The surface this binder covers is a stretch of beta strands and adjoining loops on a bacterial integrase, or possibly on just one domain of it. Leucines and aromatic side chains make up a greasy patch, with charged and polar residues around its rim. The binder is a nanobody of 123 residues, numbered sequentially like the target rather than by an antibody scheme. Nothing here is measured: every structure and every outcome is a computed prediction.

The target sequence: MKLNARQVETAKPKDKAYKLADGGGLYLLVNTNGSRYWRLKYRFAGKEKLLALGVYPDVSLAVAVNDG

The starting nanobody: QVQLVESGGGLVQAGGSLRLSCAASGSISSIPYTGWYRQAPGKERELVAAIIENGRTMYADSVKGRFTISRDNAKNTVYLQMNSLKPEDTAVYYCNFVLRTRGDGPAPAGDYWGKGTPVTVSS

Structure prediction before any mutation:
């Protein structure tokens, strides 16, 4: 279940922070103030760990180039 | 005993290209995350590009379309192809591996960093 650019760009804040999953442990956190953060969830020694990757749109997913 | 070997930096004219390499050696069982970061004088270290275990890639907006991250899983090596270089790309570039070793090394994930490779882009 991979996010596309439109889903990320149009994600709107809600009353509580929420996550949009991309797959492989990668997700976009959408905060109540509209900030969007990329995070990677992975497992180490049976525990989940979380890596902060950066703020959308300063950091963004690579998308397939559309040669239209 | 993970060792990171970086190469490929240097001085280049604006508009030129460089290719950075970073190889991780040791008894490695998996690599959930690999990234390139950079730090210019007087600035904070910033993510430039990342690739995760399933192959998904991410880029800083300032380099998107000019830089390409790739990896060779057989060699545990990550590359950063830097095209159309600008003076504002001048920085020390660091590779970062989040990896697991055989025998369950005690270190938390995310803690293997290269020593840094200077890149200078002259106008």
């Amino acid at each position: 279940m991979k996010l596309n650019a439109r889903q990320v760009e149009t994600a709107k804040p809600k009353d509580k922070a929420y996550k949009l999953a991309d797959g492989g442990g990668l997700y976009l956190l959408v905060n109540t103030n509209g900030s969007r953060y990329w995070r990677l969830k992975y497992r180490f020694a049976g525990k989940e760990k979380l890596l902060a990757l950066g703020v959308y749109p300063d950091v963004s997913l690579a998308v397939a180039v559309n040669d239209g | 005993q993970v060792q990171l070997v970086e190469s490929g930096g240097g001085l280049v004219q604006a508009g030129g290209s460089l290719r950075l390499s970073c190889a991780a050696s040791g008894s490695i069982s998996s690599i959930p995350y690999t990234g390139w970061y950079r730090q210019a004088p007087g600035k904070e270290r910033e993510l430039v590009a990342a690739i995760i275990e399933n192959g998904r890639t991410m880029y800083a907006d300032s380099v998107k379309g000019r830089f390409t991250i790739s990896r060779d899983n057989a060699k545990n090596t990550v590359y950063l192809q830097m095209n159309s270089l600008k003076p504002e790309d001048t920085a020390v570039y660091y590779c970062n591996f989040v990896l697991r070793t055989r025998g369950d090394g005690p270190a938390p994930a995310g803690d293997y960093w290269g020593k840094g490779t200077p890149v200078t882009v002259s106008s």

At the start, the binder's CDR2 loop makes much of the contact, laying side chains on the patch and hydrogen bonding, backbone to backbone, with the target's Ser60 and Ala62. CDR1 and the framework also touch the patch, while CDR3 reaches the target's Tyr42 and Arg43. Each step mutates the binder and is compared with the parent, meaning the best design up to that point.

The first step puts valine in place of Ile52, glutamine in place of Arg56 and phenylalanine in place of Tyr59, all in CDR2. The predicted outcome is no real change in binding. In the parent, Ile52 rests on the target's Leu26 and Leu40, while Arg56 forms a salt bridge with the target's Asp22 but also lies near its positively charged Lys2. Glutamine would remove both the attraction and the repulsion, which might even out, though the variant's position on the target is too uncertain to tell.

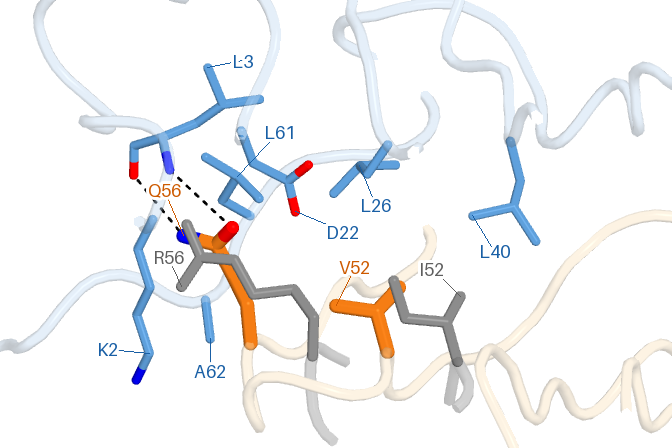
Glutamine in place of Arg56 and valine in place of Ile52 near the target's Lys2, Asp22, Leu26 and Leu40, with old side chains gray, new ones orange and target residues blue. Here and below, any dashes link polar atoms that lie close in one sampled model; the text follows the consensus of the predictions, so the two can differ.

Given isoleucine in place of Thr57 and asparagine in place of Val98, the next variant is expected to fall short of the parent. Thr57 bonds through its backbone to the target's Ala62, and Val98, in CDR3, leans on the target's Tyr42. Polar asparagine may be a poor partner for that ring, but the variant cannot be placed reliably, and either mutation could be responsible.

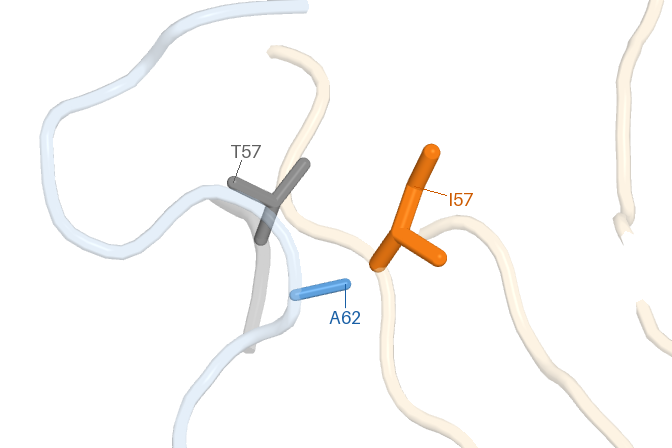
Isoleucine in place of Thr57, beside the target's Ala62.

With the parent as the baseline, lysine in place of Thr57 leaves predicted affinity where it is. The bond to the target's Ala62 survives. Because it runs between backbone atoms, it can apparently accommodate quite a different side chain.

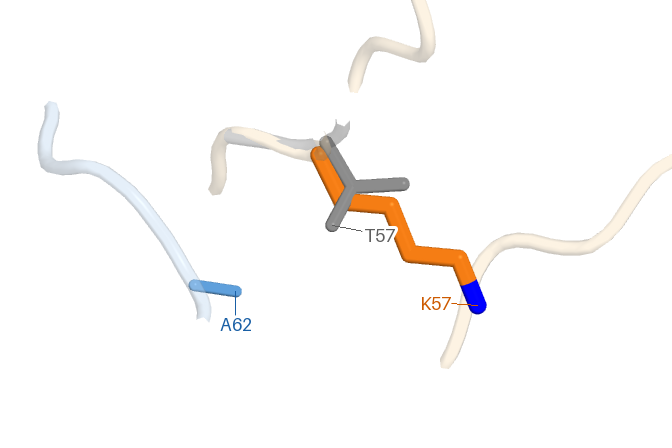
Lysine in place of Thr57, beside the target's Ala62.

Next to the parent, a variant with only phenylalanine in place of Tyr59 is predicted to bind equally well. It keeps both the backbone bond to the target's Ser60 and the contact with Ala62, so tyrosine's hydroxyl group seems dispensable.

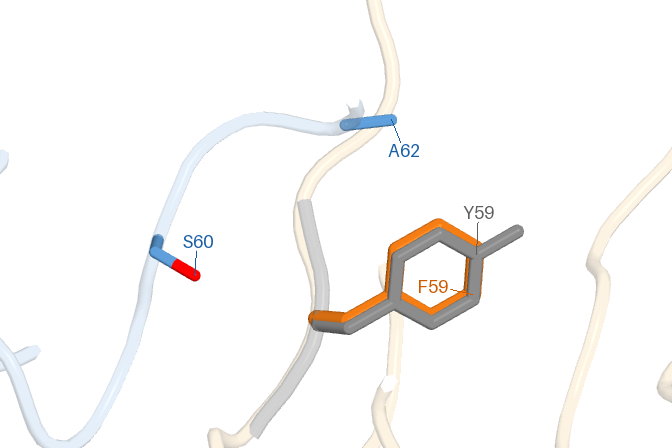
Phenylalanine in place of Tyr59, with the target's Ser60 and Ala62.

Introduced together, alanine in place of Ile52, leucine in place of Glu53 and lysine in place of Arg56 are a predicted setback. Glu53 has no lasting contact with the target to lose. Alanine offers the target's Leu26 and Leu40 much less surface than isoleucine does, and lysine may pair differently with Asp22. Both are only possible causes, since no dependable model of this complex emerges.

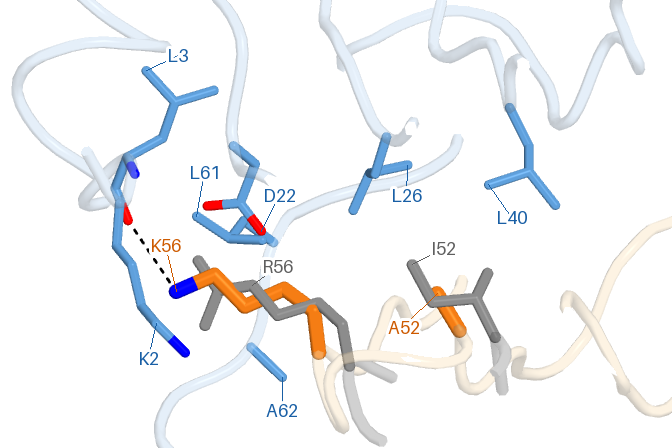
Lysine in place of Arg56 and alanine in place of Ile52, near the target's Lys2, Asp22, Leu26 and Leu40.

With phenylalanine in place of Tyr59 and tyrosine in place of Arg100, the binder is expected to bind as before. Position 59 again holds its contacts. In CDR3, Tyr100 hydrogen bonds to the backbone of the target's Arg43 just as the arginine does, which suggests that the positive charge is not required.

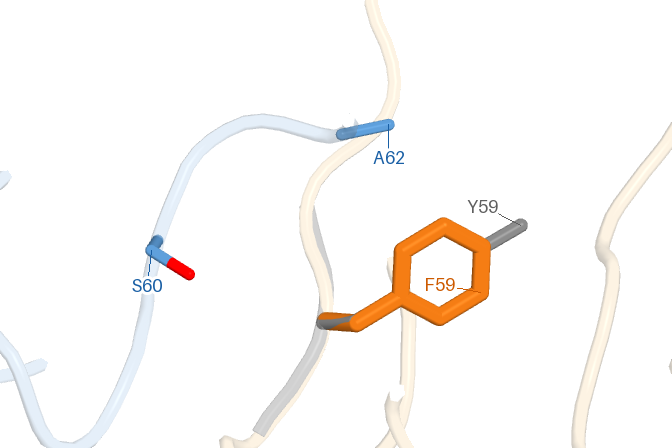
Phenylalanine in place of Tyr59, next to the target's Ser60 and Ala62.

The computed outcome of tryptophan in place of Tyr33 and asparagine in place of Ile52 is a loss of binding. Tyr33, in CDR1, lies against the target's Leu40, Leu51 and Leu53, and Ile52 shares Leu40 with it. A larger ring might crowd these leucines, and an amide would gain little among them, but the new arrangement is unresolved.

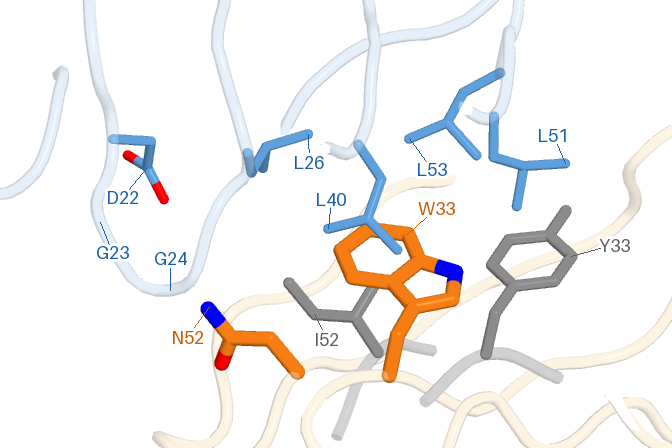
Tryptophan in place of Tyr33 and asparagine in place of Ile52, with the target's Leu26, Leu40, Leu51 and Leu53.

Given methionine in place of Tyr33, tyrosine in place of Met58 and phenylalanine in place of Pro106, the variant is expected to bind less well than the parent. Pro106, in CDR3, only grazes the target's Phe44. Met58, however, nestles among the target's Leu26, Trp38, Val59, Ser60 and Leu61, where a rigid ring may not fit. With Tyr33 also replaced and no trustworthy structure, the blame cannot be assigned.

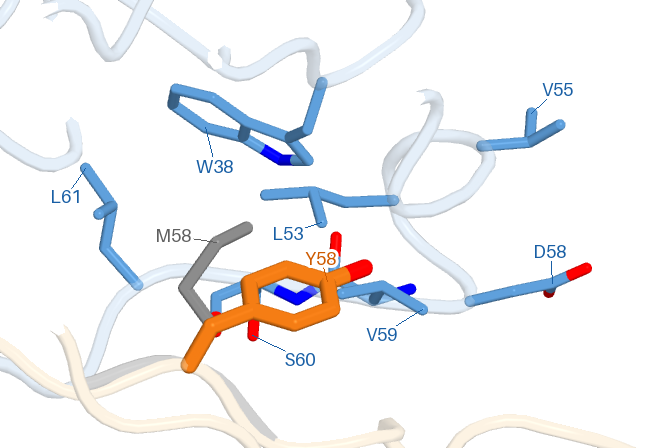
Tyrosine in place of Met58 near the target's Trp38, Val59 and Leu61, with the variant laid onto the earlier design's pose.

Phenylalanine in place of Tyr33 and threonine in place of Asn54 keep predicted affinity at the parent's level. Phe33 covers the same target leucines as tyrosine, so the ring appears to matter more than the hydroxyl. In CDR2, Asn54 brushes the target's Gly23 and Gly24, and threonine brushes only Gly24.

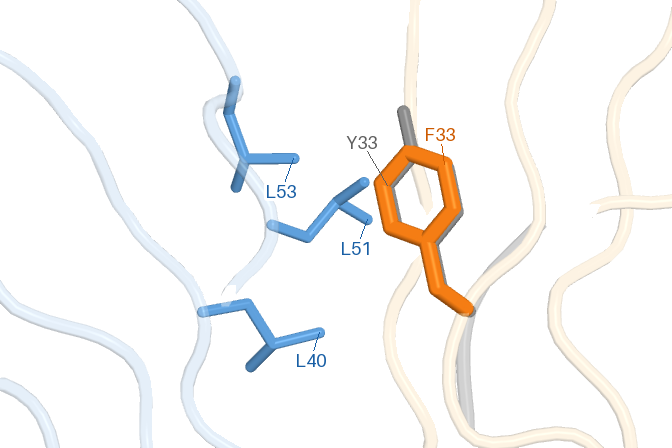
Phenylalanine in place of Tyr33, with the target's Leu40, Leu51 and Leu53.

Next to the parent, a variant with proline in place of Thr57 and phenylalanine in place of Arg100 is predicted to bind worse. Proline has no backbone NH and restricts the chain's shape, so it could disturb the pairing with the target's Ala62. Phenylalanine's side chain, meanwhile, cannot hydrogen bond to the backbone of the target's Arg43. The modelled complex is too doubtful to confirm either idea.

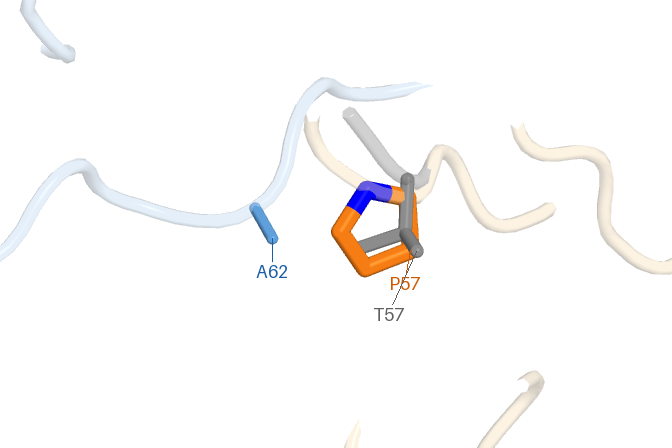
Proline in place of Thr57, beside the target's Ala62.

Introduced on its own, leucine in place of Ala109 is a setback for predicted binding. This CDR3 alanine sits against the target's Tyr42. The variant finds no convincing position on the target, but the simplest reading is that there is little room for a larger side chain.

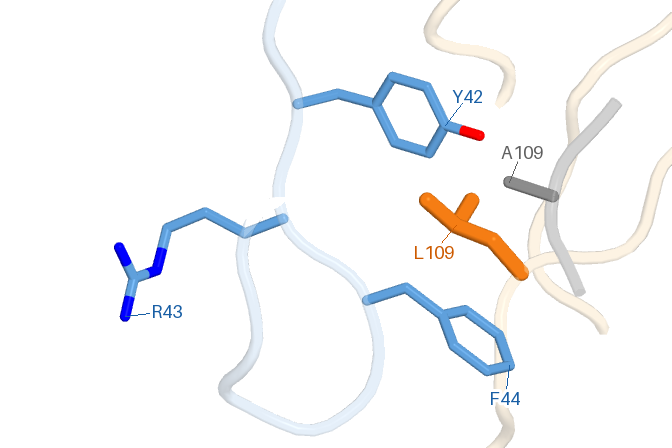
Leucine in place of Ala109 near the target's Tyr42, Arg43 and Phe44, with the variant laid onto the earlier design's pose.

With lysine in place of Arg56 and aspartate in place of Met58, the binder is predicted to bind more loosely. Aspartate would bring a charge into the hydrophobic site around the target's Leu26 and Trp38, and shedding its water there should be costly. That remains an inference, as the geometry is unsettled and the salt bridge to the target's Asp22 may also be affected.

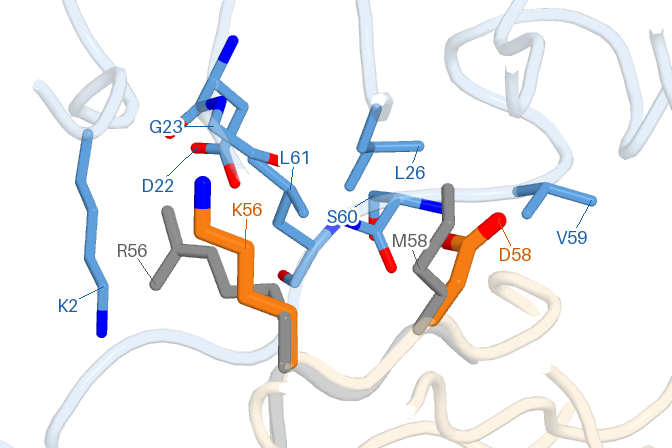
Aspartate in place of Met58 and lysine in place of Arg56 near the target's Asp22, Leu26 and Leu61, with the variant laid onto the earlier design's pose.

The predicted outcome of leucine in place of Met58, proline in place of Arg100 and glycine in place of Ala107 is no real change in binding. Leucine preserves the greasy character of position 58, and Ala107, in CDR3, has no regular partner on the target. Proline would give up arginine's bond to the target's Arg43. Without a reliable structure, the contacts cannot explain the tie.

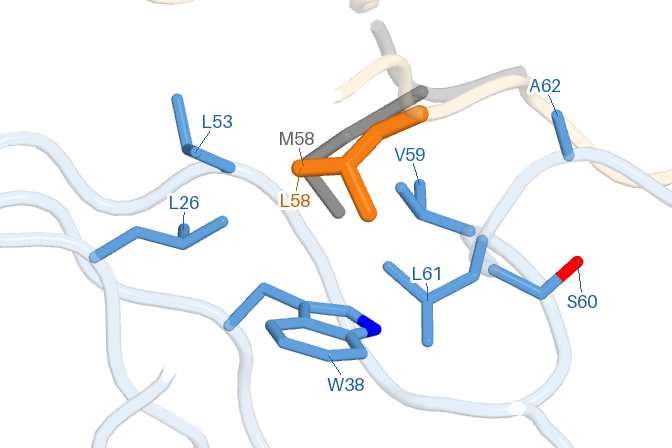
Leucine in place of Met58, among the target's Leu26, Trp38, Leu53 and Leu61.

Given alanine in place of Pro106, the variant is expected to equal the parent. The faint touch on the target's Phe44 disappears, and it seems to have been worth little.

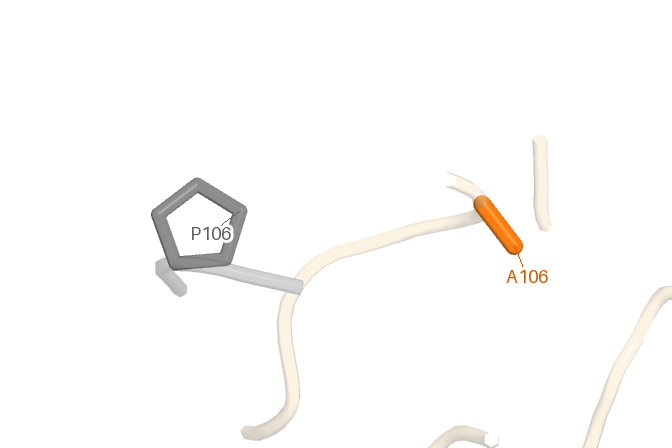
Alanine in place of Pro106, with the old binder laid onto the new pose and no target residue close enough to draw.

Against the parent, leucine in place of Met58 and aspartate in place of Tyr59 raise predicted affinity by a large margin. Leu58 keeps the target's Leu26, Trp38, Ser60 and Leu61 as neighbors and trades Val59 for Leu53. Asp59 retains the backbone bond to the target's Ser60 and the contact with Ala62. A branched, less flexible side chain may fill the hydrophobic site better than methionine, but Leu58 also appeared in an earlier tie, and neither mutation is tested alone. Both carry forward into the new parent.

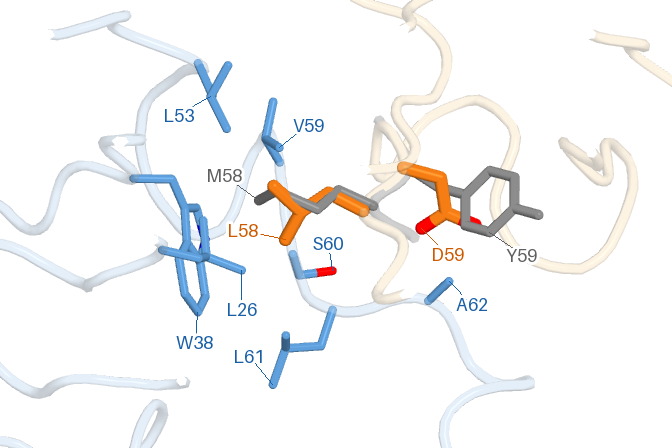
Leucine in place of Met58 and aspartate in place of Tyr59, with the target's Leu26, Trp38, Leu53, Ser60 and Ala62.

Next to this parent, a variant with serine in place of Arg56, valine in place of Thr57 and isoleucine in place of Val98 is predicted to bind better. Ser56 replaces the salt bridge to the target's Asp22 with a hydrogen bond, giving up arginine's contacts with Lys2, Leu3 and Val65. The binder's Asn54 now engages the target's Lys2 and the backbone of Asp22, perhaps because the smaller serine leaves it room.

Val57 keeps the backbone bond to the target's Ala62 and adds a nonpolar contact with it. Ile98 stays on the target's Tyr42, although the binder's Pro32 loses touch with that ring. The gain belongs to the three mutations as a group, and this variant becomes the parent.

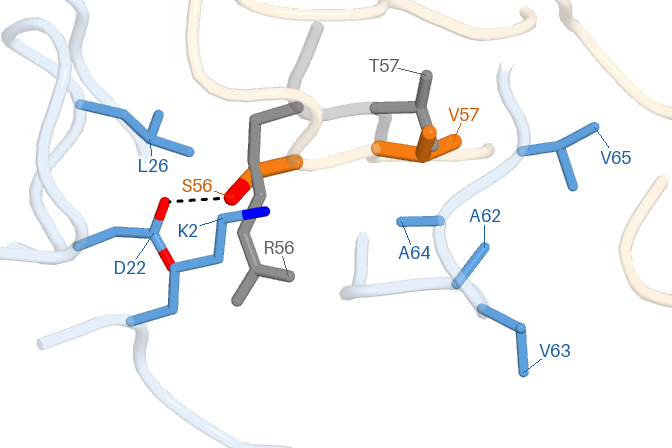
Serine in place of Arg56 and valine in place of Thr57, with the target's Lys2, Asp22, Ala62 and Val65.

Introduced into that design, arginine in place of Thr34 is a predicted improvement. Neither residue makes a persistent contact with the target from this CDR1 position. Elsewhere, the binder's Asn54 loses its bond to the backbone of the target's Asp22, and Leu58 slips away from the target's Leu26. The contacts do not account for the gain, which may be indirect. Arg34 joins the parent.

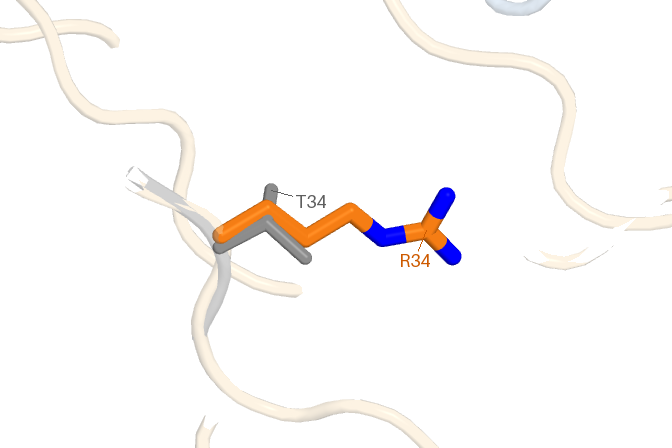
Arginine in place of Thr34, with no target residue close enough to draw.

With phenylalanine in place of Ile98 and glutamate in place of Ala109, the binder is expected to hold the target more loosely. Phe98 keeps the target's Tyr42 and also reaches Lys49 and Leu51. Glu109 touches the target's Phe44, but the backbone bond that Ala109 makes with the target's Arg43 in this parent is gone. Losing it may outweigh the added contacts, which would fit the earlier result with leucine at 109, though Phe98 could also be at fault. The parent stays.

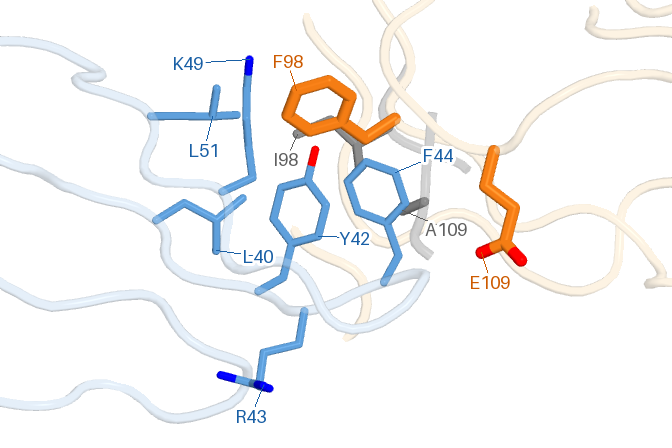
Phenylalanine in place of Ile98 and glutamate in place of Ala109, with the target's Tyr42, Arg43, Phe44, Lys49 and Leu51.

The best design overall therefore carries Arg34, Ser56, Val57, Leu58, Asp59 and Ile98. It is predicted to bind far better than the starting nanobody, with moderate confidence in the modelled interface.

Its sequence: QVQLVESGGGLVQAGGSLRLSCAASGSISSIPYRGWYRQAPGKERELVAAIIENGSVLDADSVKGRFTISRDNAKNTVYLQMNSLKPEDTAVYYCNFILRTRGDGPAPAGDYWGKGTPVTVSS

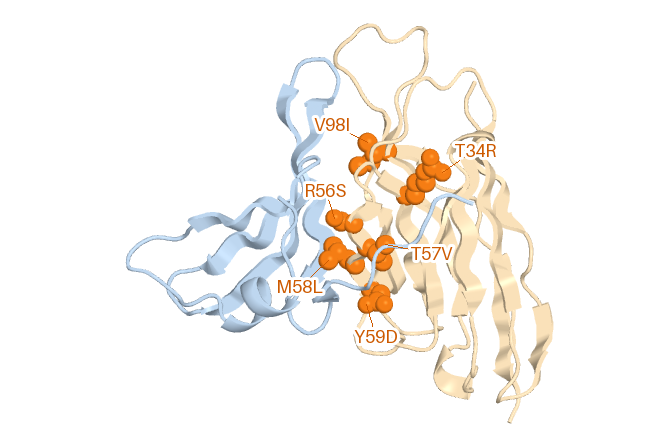
The whole final complex, with the target pale blue, the binder pale orange and the side chains that differ from the start as orange spheres.

For this target, the predictions favor hydrophobic side chains of moderate size over the greasy patch. That means tyrosine or phenylalanine at binder position 33, isoleucine or perhaps valine at 52, and leucine at 58, against the target's Trp38, Leu53 and Leu61. The framework's Leu47 adds to this cover, and an aliphatic residue at 98 suits the target's Tyr42.

Around the rim, they favor intact hydrogen bonds. Binder positions 57, 59 and 61 pair by backbone with the target's Ala62, Ser60 and Asp58, assisted by the side chain of the binder's Lys64. Positions 57 and 59 accept varied side chains, with valine and aspartate in the best design. Small polar residues, Asn54 and Ser56, serve the target's Asp22 without a salt bridge. Alanine at 109 bonds to the backbone of the target's Arg43, and arginine at 34 is predicted to help for reasons unexplained.

The clearest thing to avoid is bulk at 109. Tryptophan or methionine at 33, alanine or asparagine at 52, lysine at 56, isoleucine or proline at 57, aspartate or tyrosine at 58, and asparagine or phenylalanine at 98 also call for caution, although each appears in predicted losses only alongside other mutations.